The starting design was a 120-residue nanobody modelled against an ArsR-family transcriptional regulator from Parasutterella. It sat with CDR2 against a largely helical patch, CDR1 and CDR3 over a neighbouring loop, and its framework along the target's C-terminal tail. All structures and changes in binding described here were computed, not measured.

Target sequence: MVLTSLEQSLLVFKVLSDPNRLRLYWLLTHVGAAICVCEAMRVLDLPQYETSKHLKQLREAGLVEAEKRGRFVYYKVKTPVSSFVQGIAQAVNAIDPESFKEDKKRCKEICCCFSDEQEK

Starting binder sequence: QVQLVESGGALVQPGGSLRLSCAASGFTVLEYTMSWYRQAPGKEREWVAAITAGVSITSYEDSVKGRFTISRDDARNTVYLQMNSLKPEDTAVYYCARLEHFRGRRSYYWGQGTQVTVSS

Predicted structure:
């Protein structure tokens, strides 16, 4: 089915209205690299099947893309980015970072990919 | 082959401005989170700024917020650091970096660095 521009925009809002999908998108827009489902599930502290479902929904909305690397599937922010999606990412970045404090902490422990990390 | 070449470092008086460039080859900068780091004499290398893949979310170390701006030019495959209101404490070798994450490990591709000196 081909969606209109308005329907595509509505899909993005609907997909991001879920707390866990919003957390996952925030994470992916802030990490320095793609992450696999196993890392994402540990960062969000969610079951694998739920995490995979959220990633699939983000991909179907055009927000993220999947890349196979050997036997693993990795997810990252989709490129190129429309001006609408750039605006969405900026809005998500404006959320108080305290809302994602635990996700950031766990991500630093597990995947070490945040853009503001010192080299160790 | 991945290569990063920094340029634009100079001697400048306090309050002055500089723009650093990081020309990349062997990969597309839009697809990766790119960062600037700096290392002052006798100190460890520290993170300064980053721009995320695709969505271009920028982040800054507290002491440079409002004075420094990271950006990229996709057509030139180049990352910039605009540095305004420079202070003697900004004196350092500035490095461009691409963050790589694989199987929970971080690695960096570094440039050779460019010297910025802020003094009377």
């Amino acid at each position: 089915m081909v969606l209109t521009s308005l329907e595509q925009s509505l899909l993005v809002f609907k997909v991001l209205s879920d707390p866990n999908r919003l957390r996952l998108y925030w994470l992916l827009t802030h990490v320095g690299a793609a992450i696999c489902v196993c890392e994402a599930m540990r960062v969000l502290d969610l079951p694998q099947y739920e995490t995979s479902k959220h990633l699939k929904q983000l991909r179907e909305a055009g927000l993220v893309e999947a890349e196979k690397r050997g036997r693993f599937v990795y997810y990252k922010v989709k490129t190129p980015v429309s001006s609408f999606v750039q605006g969405i990412a900026q809005a998500v970045n404006a959320i108080d970072p305290e809302s994602f404090k635990e996700d950031k902490k766990r991500c630093k422990e597990i995947c070490c990919c945040f853009s503001d990390e010192q080299e160790k | 082959q991945v290569q990063l070449v920094e340029s634009g470092g100079a001697l400048v008086q306090p309050g002055g401005s500089l723009r650093l460039s990081c020309a990349a080859s062997g990969f597309t900068v839009l697809e990766y989170t790119m960062s600037w780091y700096r290392q002052a004499p006798g100190k460890e290398r520290e993170w300064v700024a980053a721009i995320t893949a695709g969505v271009s979310i920028t982040s800054y170390e507290d002491s440079v917020k409002g004075r420094f701006t990271i950006s990229r030019d996709d057509a030139r495959n180049t990352v910039y650091l605009q540095m305004n209101s420079l202070k003697p404490e900004d004196t350092a070798v500035y490095y461009c970096a691409r963050l790589e994450h694989f199987r929970g490990r971080r690695s960096y591709y570094w440039g050779q660095g460019t010297q910025v000196t802020v003094s009377s």

In CDR2, V55 and I57 rested on the patch around target T29, A89 and N93. Binder T33 and L99 met the loop at target G32, while binder Y37, W47, R106, Y108 and W110 lined the tail from target C112 to E119. Each candidate was made from, and compared with, the best design so far, called the parent sequence.

The first candidate carried I57D, in CDR2, where isoleucine lay against target N93. For binding to the target, the change was predicted to be strongly detrimental. No reliable binding pose emerged, so the aspartate's contacts were unknown. A charged group is costly to take out of water, and this patch probably offered too little in return.

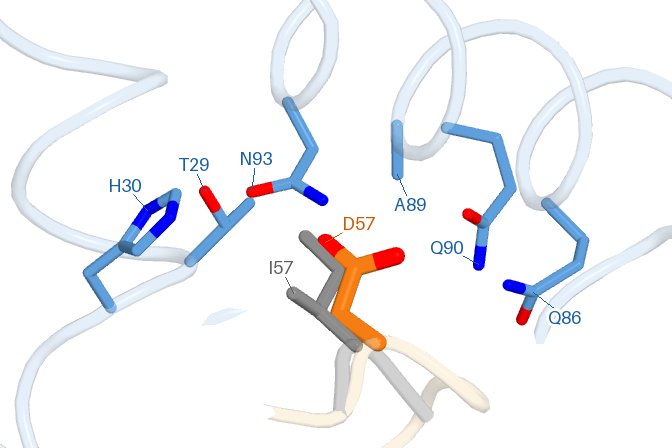
I57D laid onto the parent's pose near target T29, H30, A89 and N93, with the old side chain gray, the new one orange and target residues blue. In every panel, a dashed line is a polar contact in that particular model; the text follows the consensus of the predictions, so the two can differ.

R106E changed a CDR3 arginine that hydrogen-bonded to the backbone of target C112 and formed a salt bridge with target E117. With it, the binder ranked far below the parent sequence in predicted binding. This candidate could not be placed with confidence either. Reversing the charge likely turned attraction to the acidic tail into repulsion.

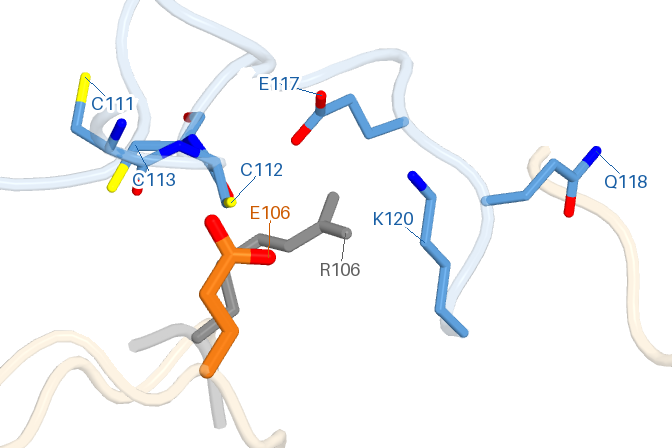
R106E laid onto the parent's pose, near target C111, C112, C113 and E117.

L99I replaced the CDR3 leucine resting on target G32 with its isomer. The complex was expected to form about as readily as before, and the parent sequence stayed. Isoleucine left G32 and only grazed target S115, suggesting that this particular packing was worth little at that stage.

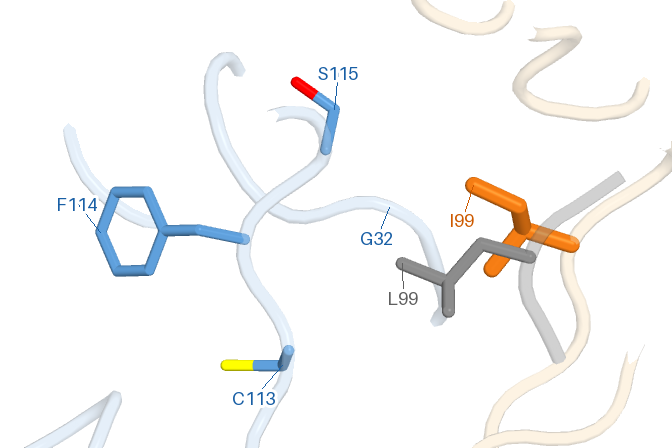
L99I beside target G32, C113, F114 and S115.

F102Y/R103G altered adjacent CDR3 residues. F102 had no lasting contact with the target, and R103 only brushed target E39 and Y74. When introduced together, the changes improved predicted binding, and both entered the parent sequence. Y102 now lay against target R69, while G103 kept the same faint contacts. An aromatic ring suits arginine's flat, charged end, and glycine may have eased the loop's turn, but neither change was tested alone.

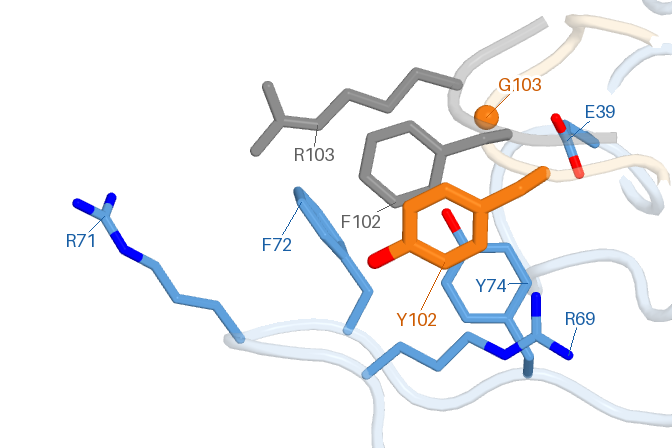
F102Y/R103G with target E39, R69, F72 and Y74.

V55I enlarged a CDR2 valine that nestled among target T29, V81 and A89 and hydrogen-bonded through its backbone to target Q86 and Q90. The modelled complex was weaker. Isoleucine kept the packing and also reached target V77, but those hydrogen bonds disappeared. The extra carbon may have pushed the backbone out of position, a cost that contacts gained elsewhere apparently did not cover.

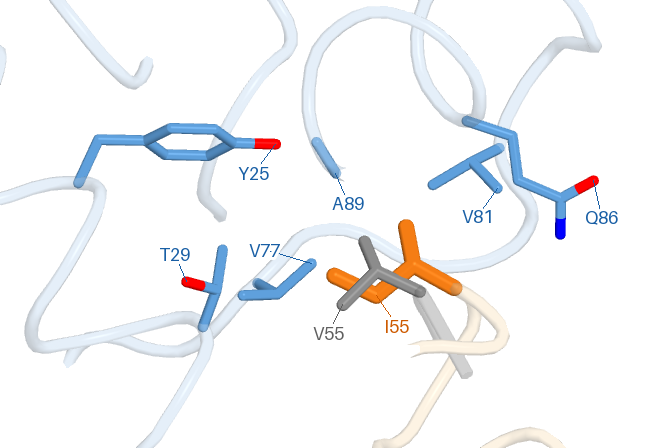
V55I among target T29, V77, V81, Q86 and A89.

R106Y revisited the CDR3 arginine, which now bonded to the backbone of target F114 and still paired with target E117. This change weakened predicted affinity. Tyrosine lay along target C111, C112 and C113 and hydrogen-bonded to the C111 backbone, but the salt bridge was gone, and binder W47 and W110 lost contacts with the tail. Together with R106E, this suggested that positive charge mattered here.

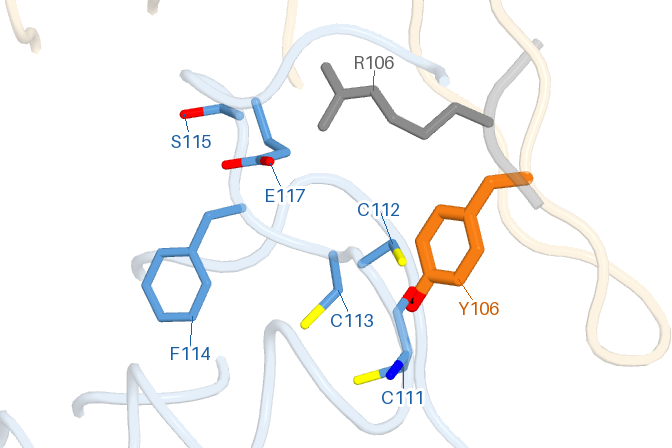
R106Y alongside target C111 through S115 and E117.

H101S shrank a CDR3 histidine that touched target A33, C111 and C113 and hydrogen-bonded to the C111 backbone. For binding, the change was predicted to be beneficial, and it was carried forward. Serine bonded to the backbone of target A34, and its own backbone bonded to target R69. Elsewhere, binder R45 gained a salt bridge with target E119. A small polar side chain probably let CDR3 settle closer to these target loops.

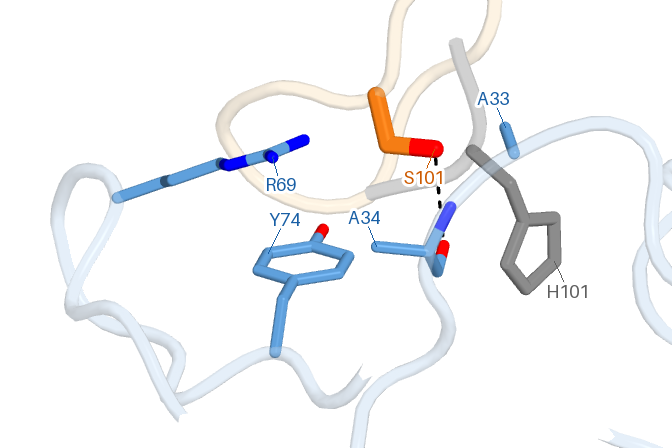
H101S near target A33, A34, R69 and Y74, with the earlier binder laid onto the new pose.

G104K put lysine in place of a CDR3 glycine whose backbone hydrogen-bonded to target Y74. The candidate was predicted to rank below the parent sequence as a binder. Lysine lay against target C112 instead, and both the Y74 bond and the salt bridge from binder R45 were lost. Glycine permits backbone angles that other residues resist, and the loop may have needed them.

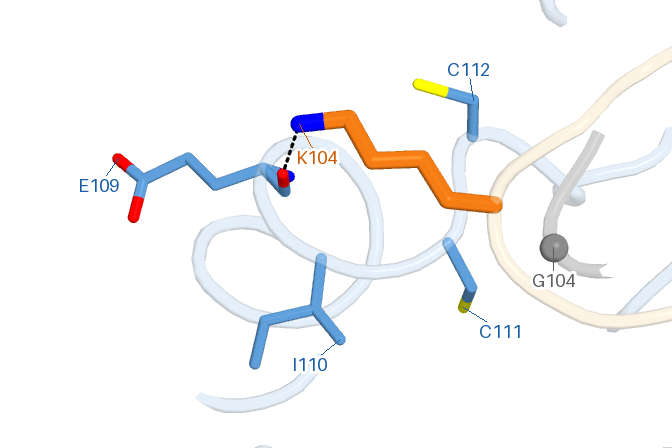
G104K near target E109 through C112, with the earlier binder laid onto the new pose.

L99Y brought an aromatic ring into CDR3, where leucine now covered target G32 and A33. The complex was expected to form less readily. Tyrosine kept only G32, while binder T33 and Y37 lost their hydrogen bonds to the backbones of target V31 and E117, and binder R45 lost its salt bridge. The site had tolerated isoleucine, so the ring was plausibly too bulky.

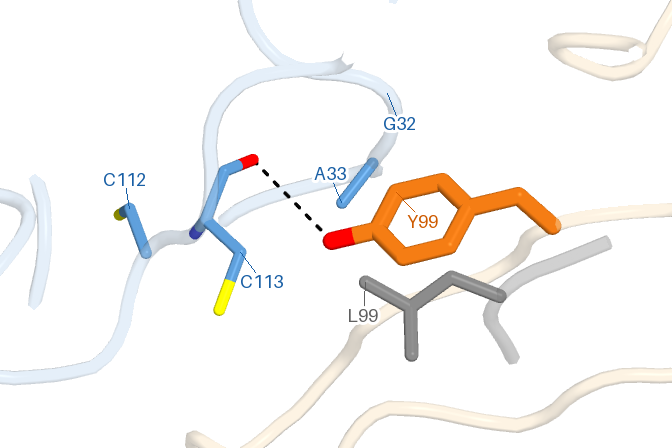
L99Y beside target G32, A33, C112 and C113.

L99Y/G104K combined those CDR3 changes, replacing the leucine on target G32 and A33 and the glycine bonded to target Y74. Introduced together, they greatly impaired predicted binding. The binder shifted, with Y99 on target G32 and K104 along target C112 to F114, bonded to the C112 backbone. Binder T33, Y37 and R45 again lost their polar contacts. Each change had been unfavorable alone, and neither appeared to compensate for the other.

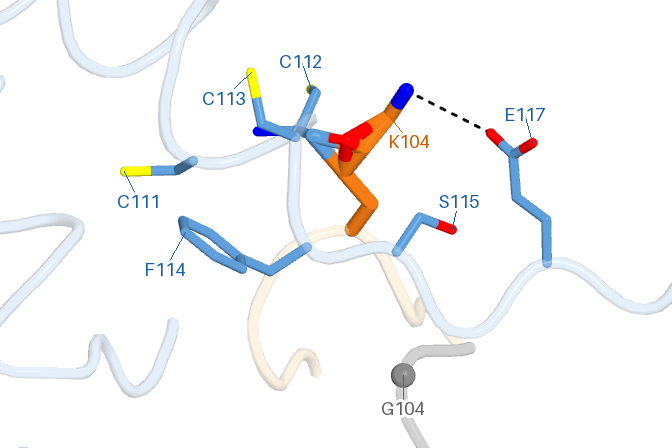
G104K from L99Y/G104K near target C112, C113 and F114, with the earlier binder laid onto the new pose.

A53V/R105I changed a CDR2 alanine that skimmed target V77 and a CDR3 arginine with no consistent target partner. The computed complex was weaker. V53 made only glancing contact with target V31, V77 and T79, I105 found no partner, and binder T33 and R45 lost their polar contacts. The added hydrophobic surface seemed to buy no real packing, though the two effects could not be separated.

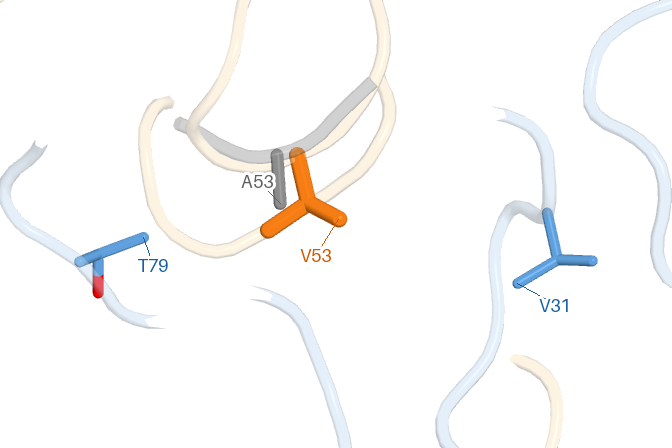
A53V from A53V/R105I, beside target V31 and T79.

S59I replaced a CDR2 serine lying just within reach of target S115. Predicted affinity fell sharply. Isoleucine made no stable target contact, the binder moved, and the polar contacts of binder T33, Y37 and R45 were lost. The serine's faint contact did not explain so large an effect, although a branched side chain may have left less room for the tail.

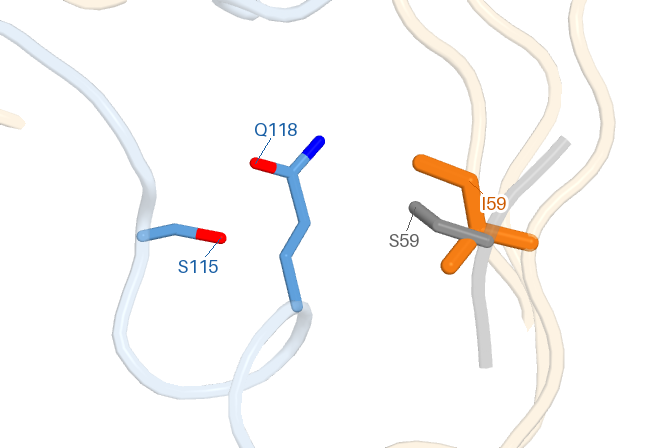
S59I near target S115 and Q118.

S56G/L99Y changed a CDR2 serine that grazed target Q86 and Q90, along with the CDR3 leucine on target G32 and A33. For binding, the pair was predicted to be highly detrimental. G56 had no lasting contact, while Y99 touched target G32 and bonded to the backbone of target C113. The losses at binder T33, Y37 and R45 matched those with L99Y alone, but the contacts did not explain the larger drop.

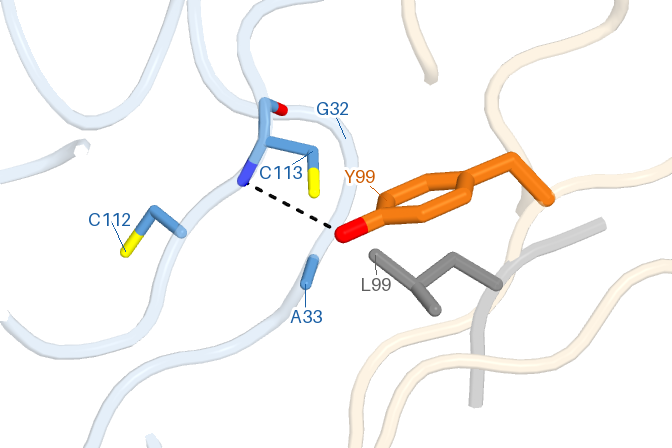
L99Y from S56G/L99Y, with target G32, A33, C112 and C113.

L30G/G103L removed a CDR1 leucine that lightly touched target T79 and added one in CDR3, where glycine brushed target F72 and Y74. In predicted binding, the candidate ranked far below the parent sequence. Both positions still made only marginal contacts, and binder T33 and R45 lost their polar ones. Leucine may have restricted the CDR3 turn, or glycine may have loosened CDR1.

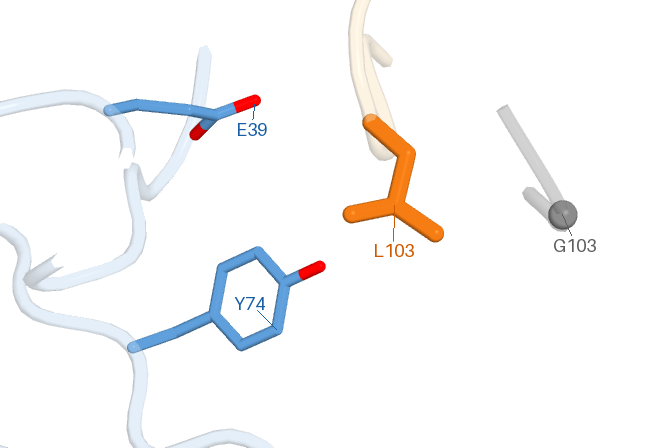
G103L from L30G/G103L near target E39 and Y74, with the earlier binder laid onto the new pose.

G54R/I57R placed two arginines in CDR2. G54 had skirted target T79, V81 and Q86, and I57 had rested on target H30, A89 and N93. The complex was expected to form far less readily, and no dependable pose was found. Long, charged side chains probably fitted this patch poorly. That agreed with I57D, although either arginine could have been responsible.

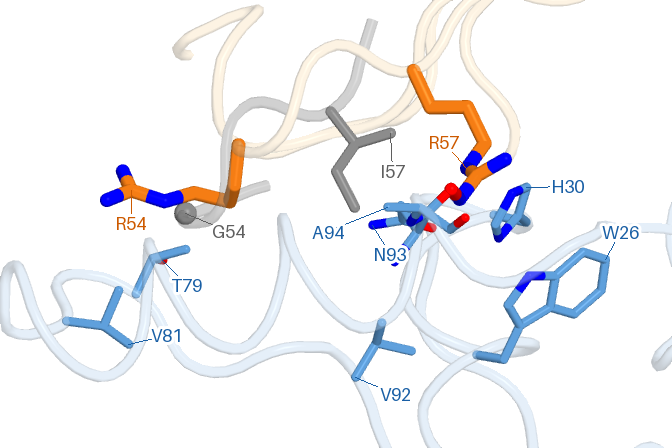
G54R/I57R with target W26, H30, T79, V81 and N93.

Y108T replaced the CDR3 tyrosine that lay against target E119. When introduced, it impaired modelled binding. Threonine hardly reached E119, and binder R45 lost its salt bridge to that residue, though new contacts appeared elsewhere. The broad ring may have held the glutamate in place for its charged partner.

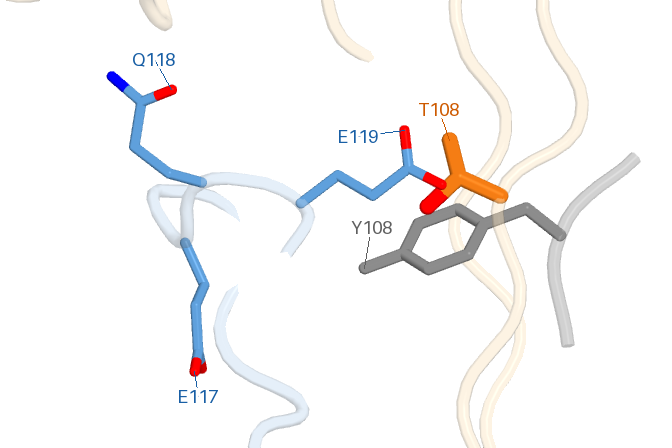
Y108T beside target E117, Q118 and E119.

T33H changed a CDR1 threonine that hydrogen-bonded to the backbone of target V31 and sat against target G32. The predicted complex was much weaker. Histidine touched target G32 and S115 but lacked the hydrogen bond, binder I57 came away from target H30 and A89, and binder R45 lost its salt bridge. The ring likely needed more room than this close approach allowed.

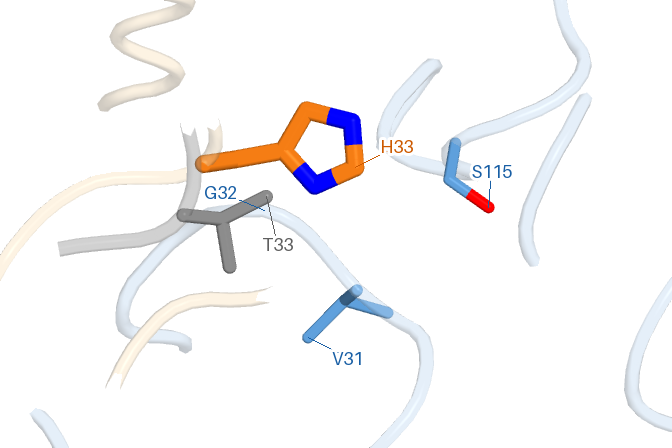
T33H with target V31, G32 and S115.

S56G was then tried alone, removing the CDR2 serine's light contact with target Q86 and Q90. It improved predicted affinity and joined the parent sequence. Glycine made no steady contact, and binder I57 lost its packing against target A89, so the contacts did not explain the gain. Glycine may have relaxed the CDR2 turn, though any such benefit had not shown alongside L99Y.

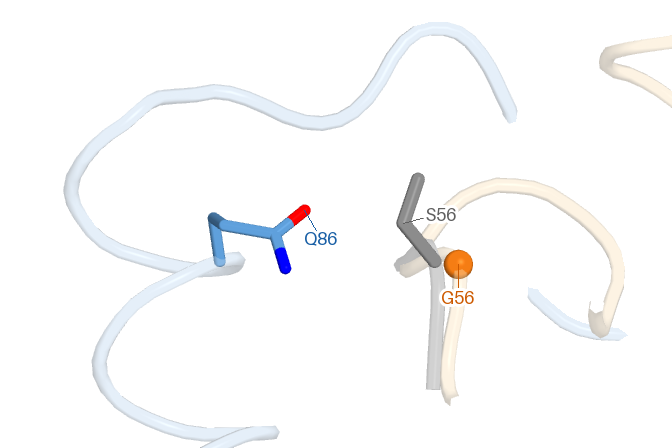
S56G near target Q86.

S35D put an acid in CDR1, where serine only just touched target S115. For binding, the change was computed to be strongly detrimental. Aspartate gained a hydrogen bond to S115, but binder T33, Y37 and W47 lost theirs to target V31, E117 and Q118, respectively. Accommodating a charge there probably cost more than the new bond returned.

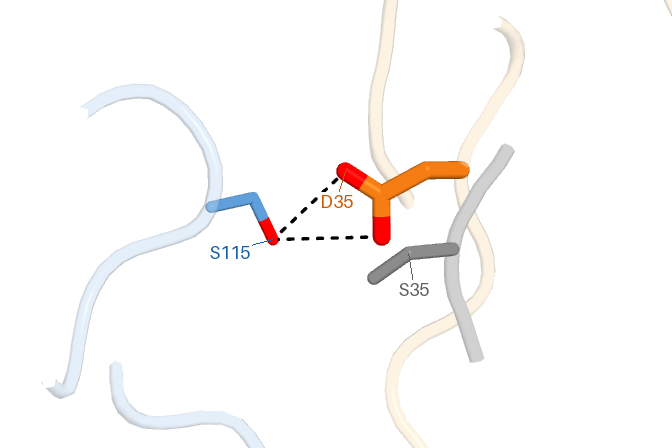
S35D beside target S115.

The best design overall therefore carried S56G/H101S/F102Y/R103G. It ranked far above the starting design in predicted binding, and its interface was modelled with confidence.

Final binder sequence: QVQLVESGGALVQPGGSLRLSCAASGFTVLEYTMSWYRQAPGKEREWVAAITAGVGITSYEDSVKGRFTISRDDARNTVYLQMNSLKPEDTAVYYCARLESYGGRRSYYWGQGTQVTVSS

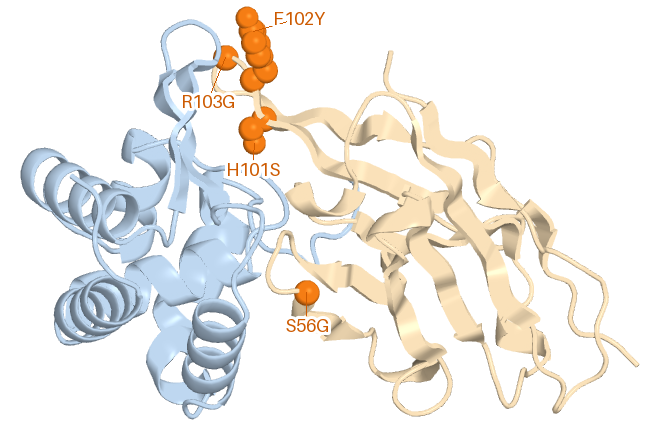
The whole final complex, with the target pale blue, the binder pale orange and the side chains that differ from the start shown as orange spheres.

Against this target, the predictions favored compact hydrophobic side chains on the helical patch, with binder V55 among target T29, V81 and A89, binder I57 on target T29, H30 and N93, and glycine between them. At the target's V31 to A33 loop, they favored a small hydrogen-bonding threonine at binder position 33 and an aliphatic residue at 99.

Further along CDR3, the preference was for small residues around an aromatic one. Binder S101 bonded to target A34 and R69, binder Y102 lay on R69, and the backbones of binder G103 and G104 bonded to target Y74. Arginine was preferred at binder position 106, where it finally paired with target E39. The target's acidic tail was held by binder Y37, W47, Y108 and W110, with binder R45 supplying a countercharge to target E119.

The predictions argued against charge at binder position 57, an acid at 35 or 106, extra bulk at 33, 55, 59, 99 or 104, and removal of the ring at 108. Many weaker candidates gained a local contact while losing hydrogen bonds or a salt bridge elsewhere, so the favored binder was one that fitted the patch, the loops and the tail at the same time.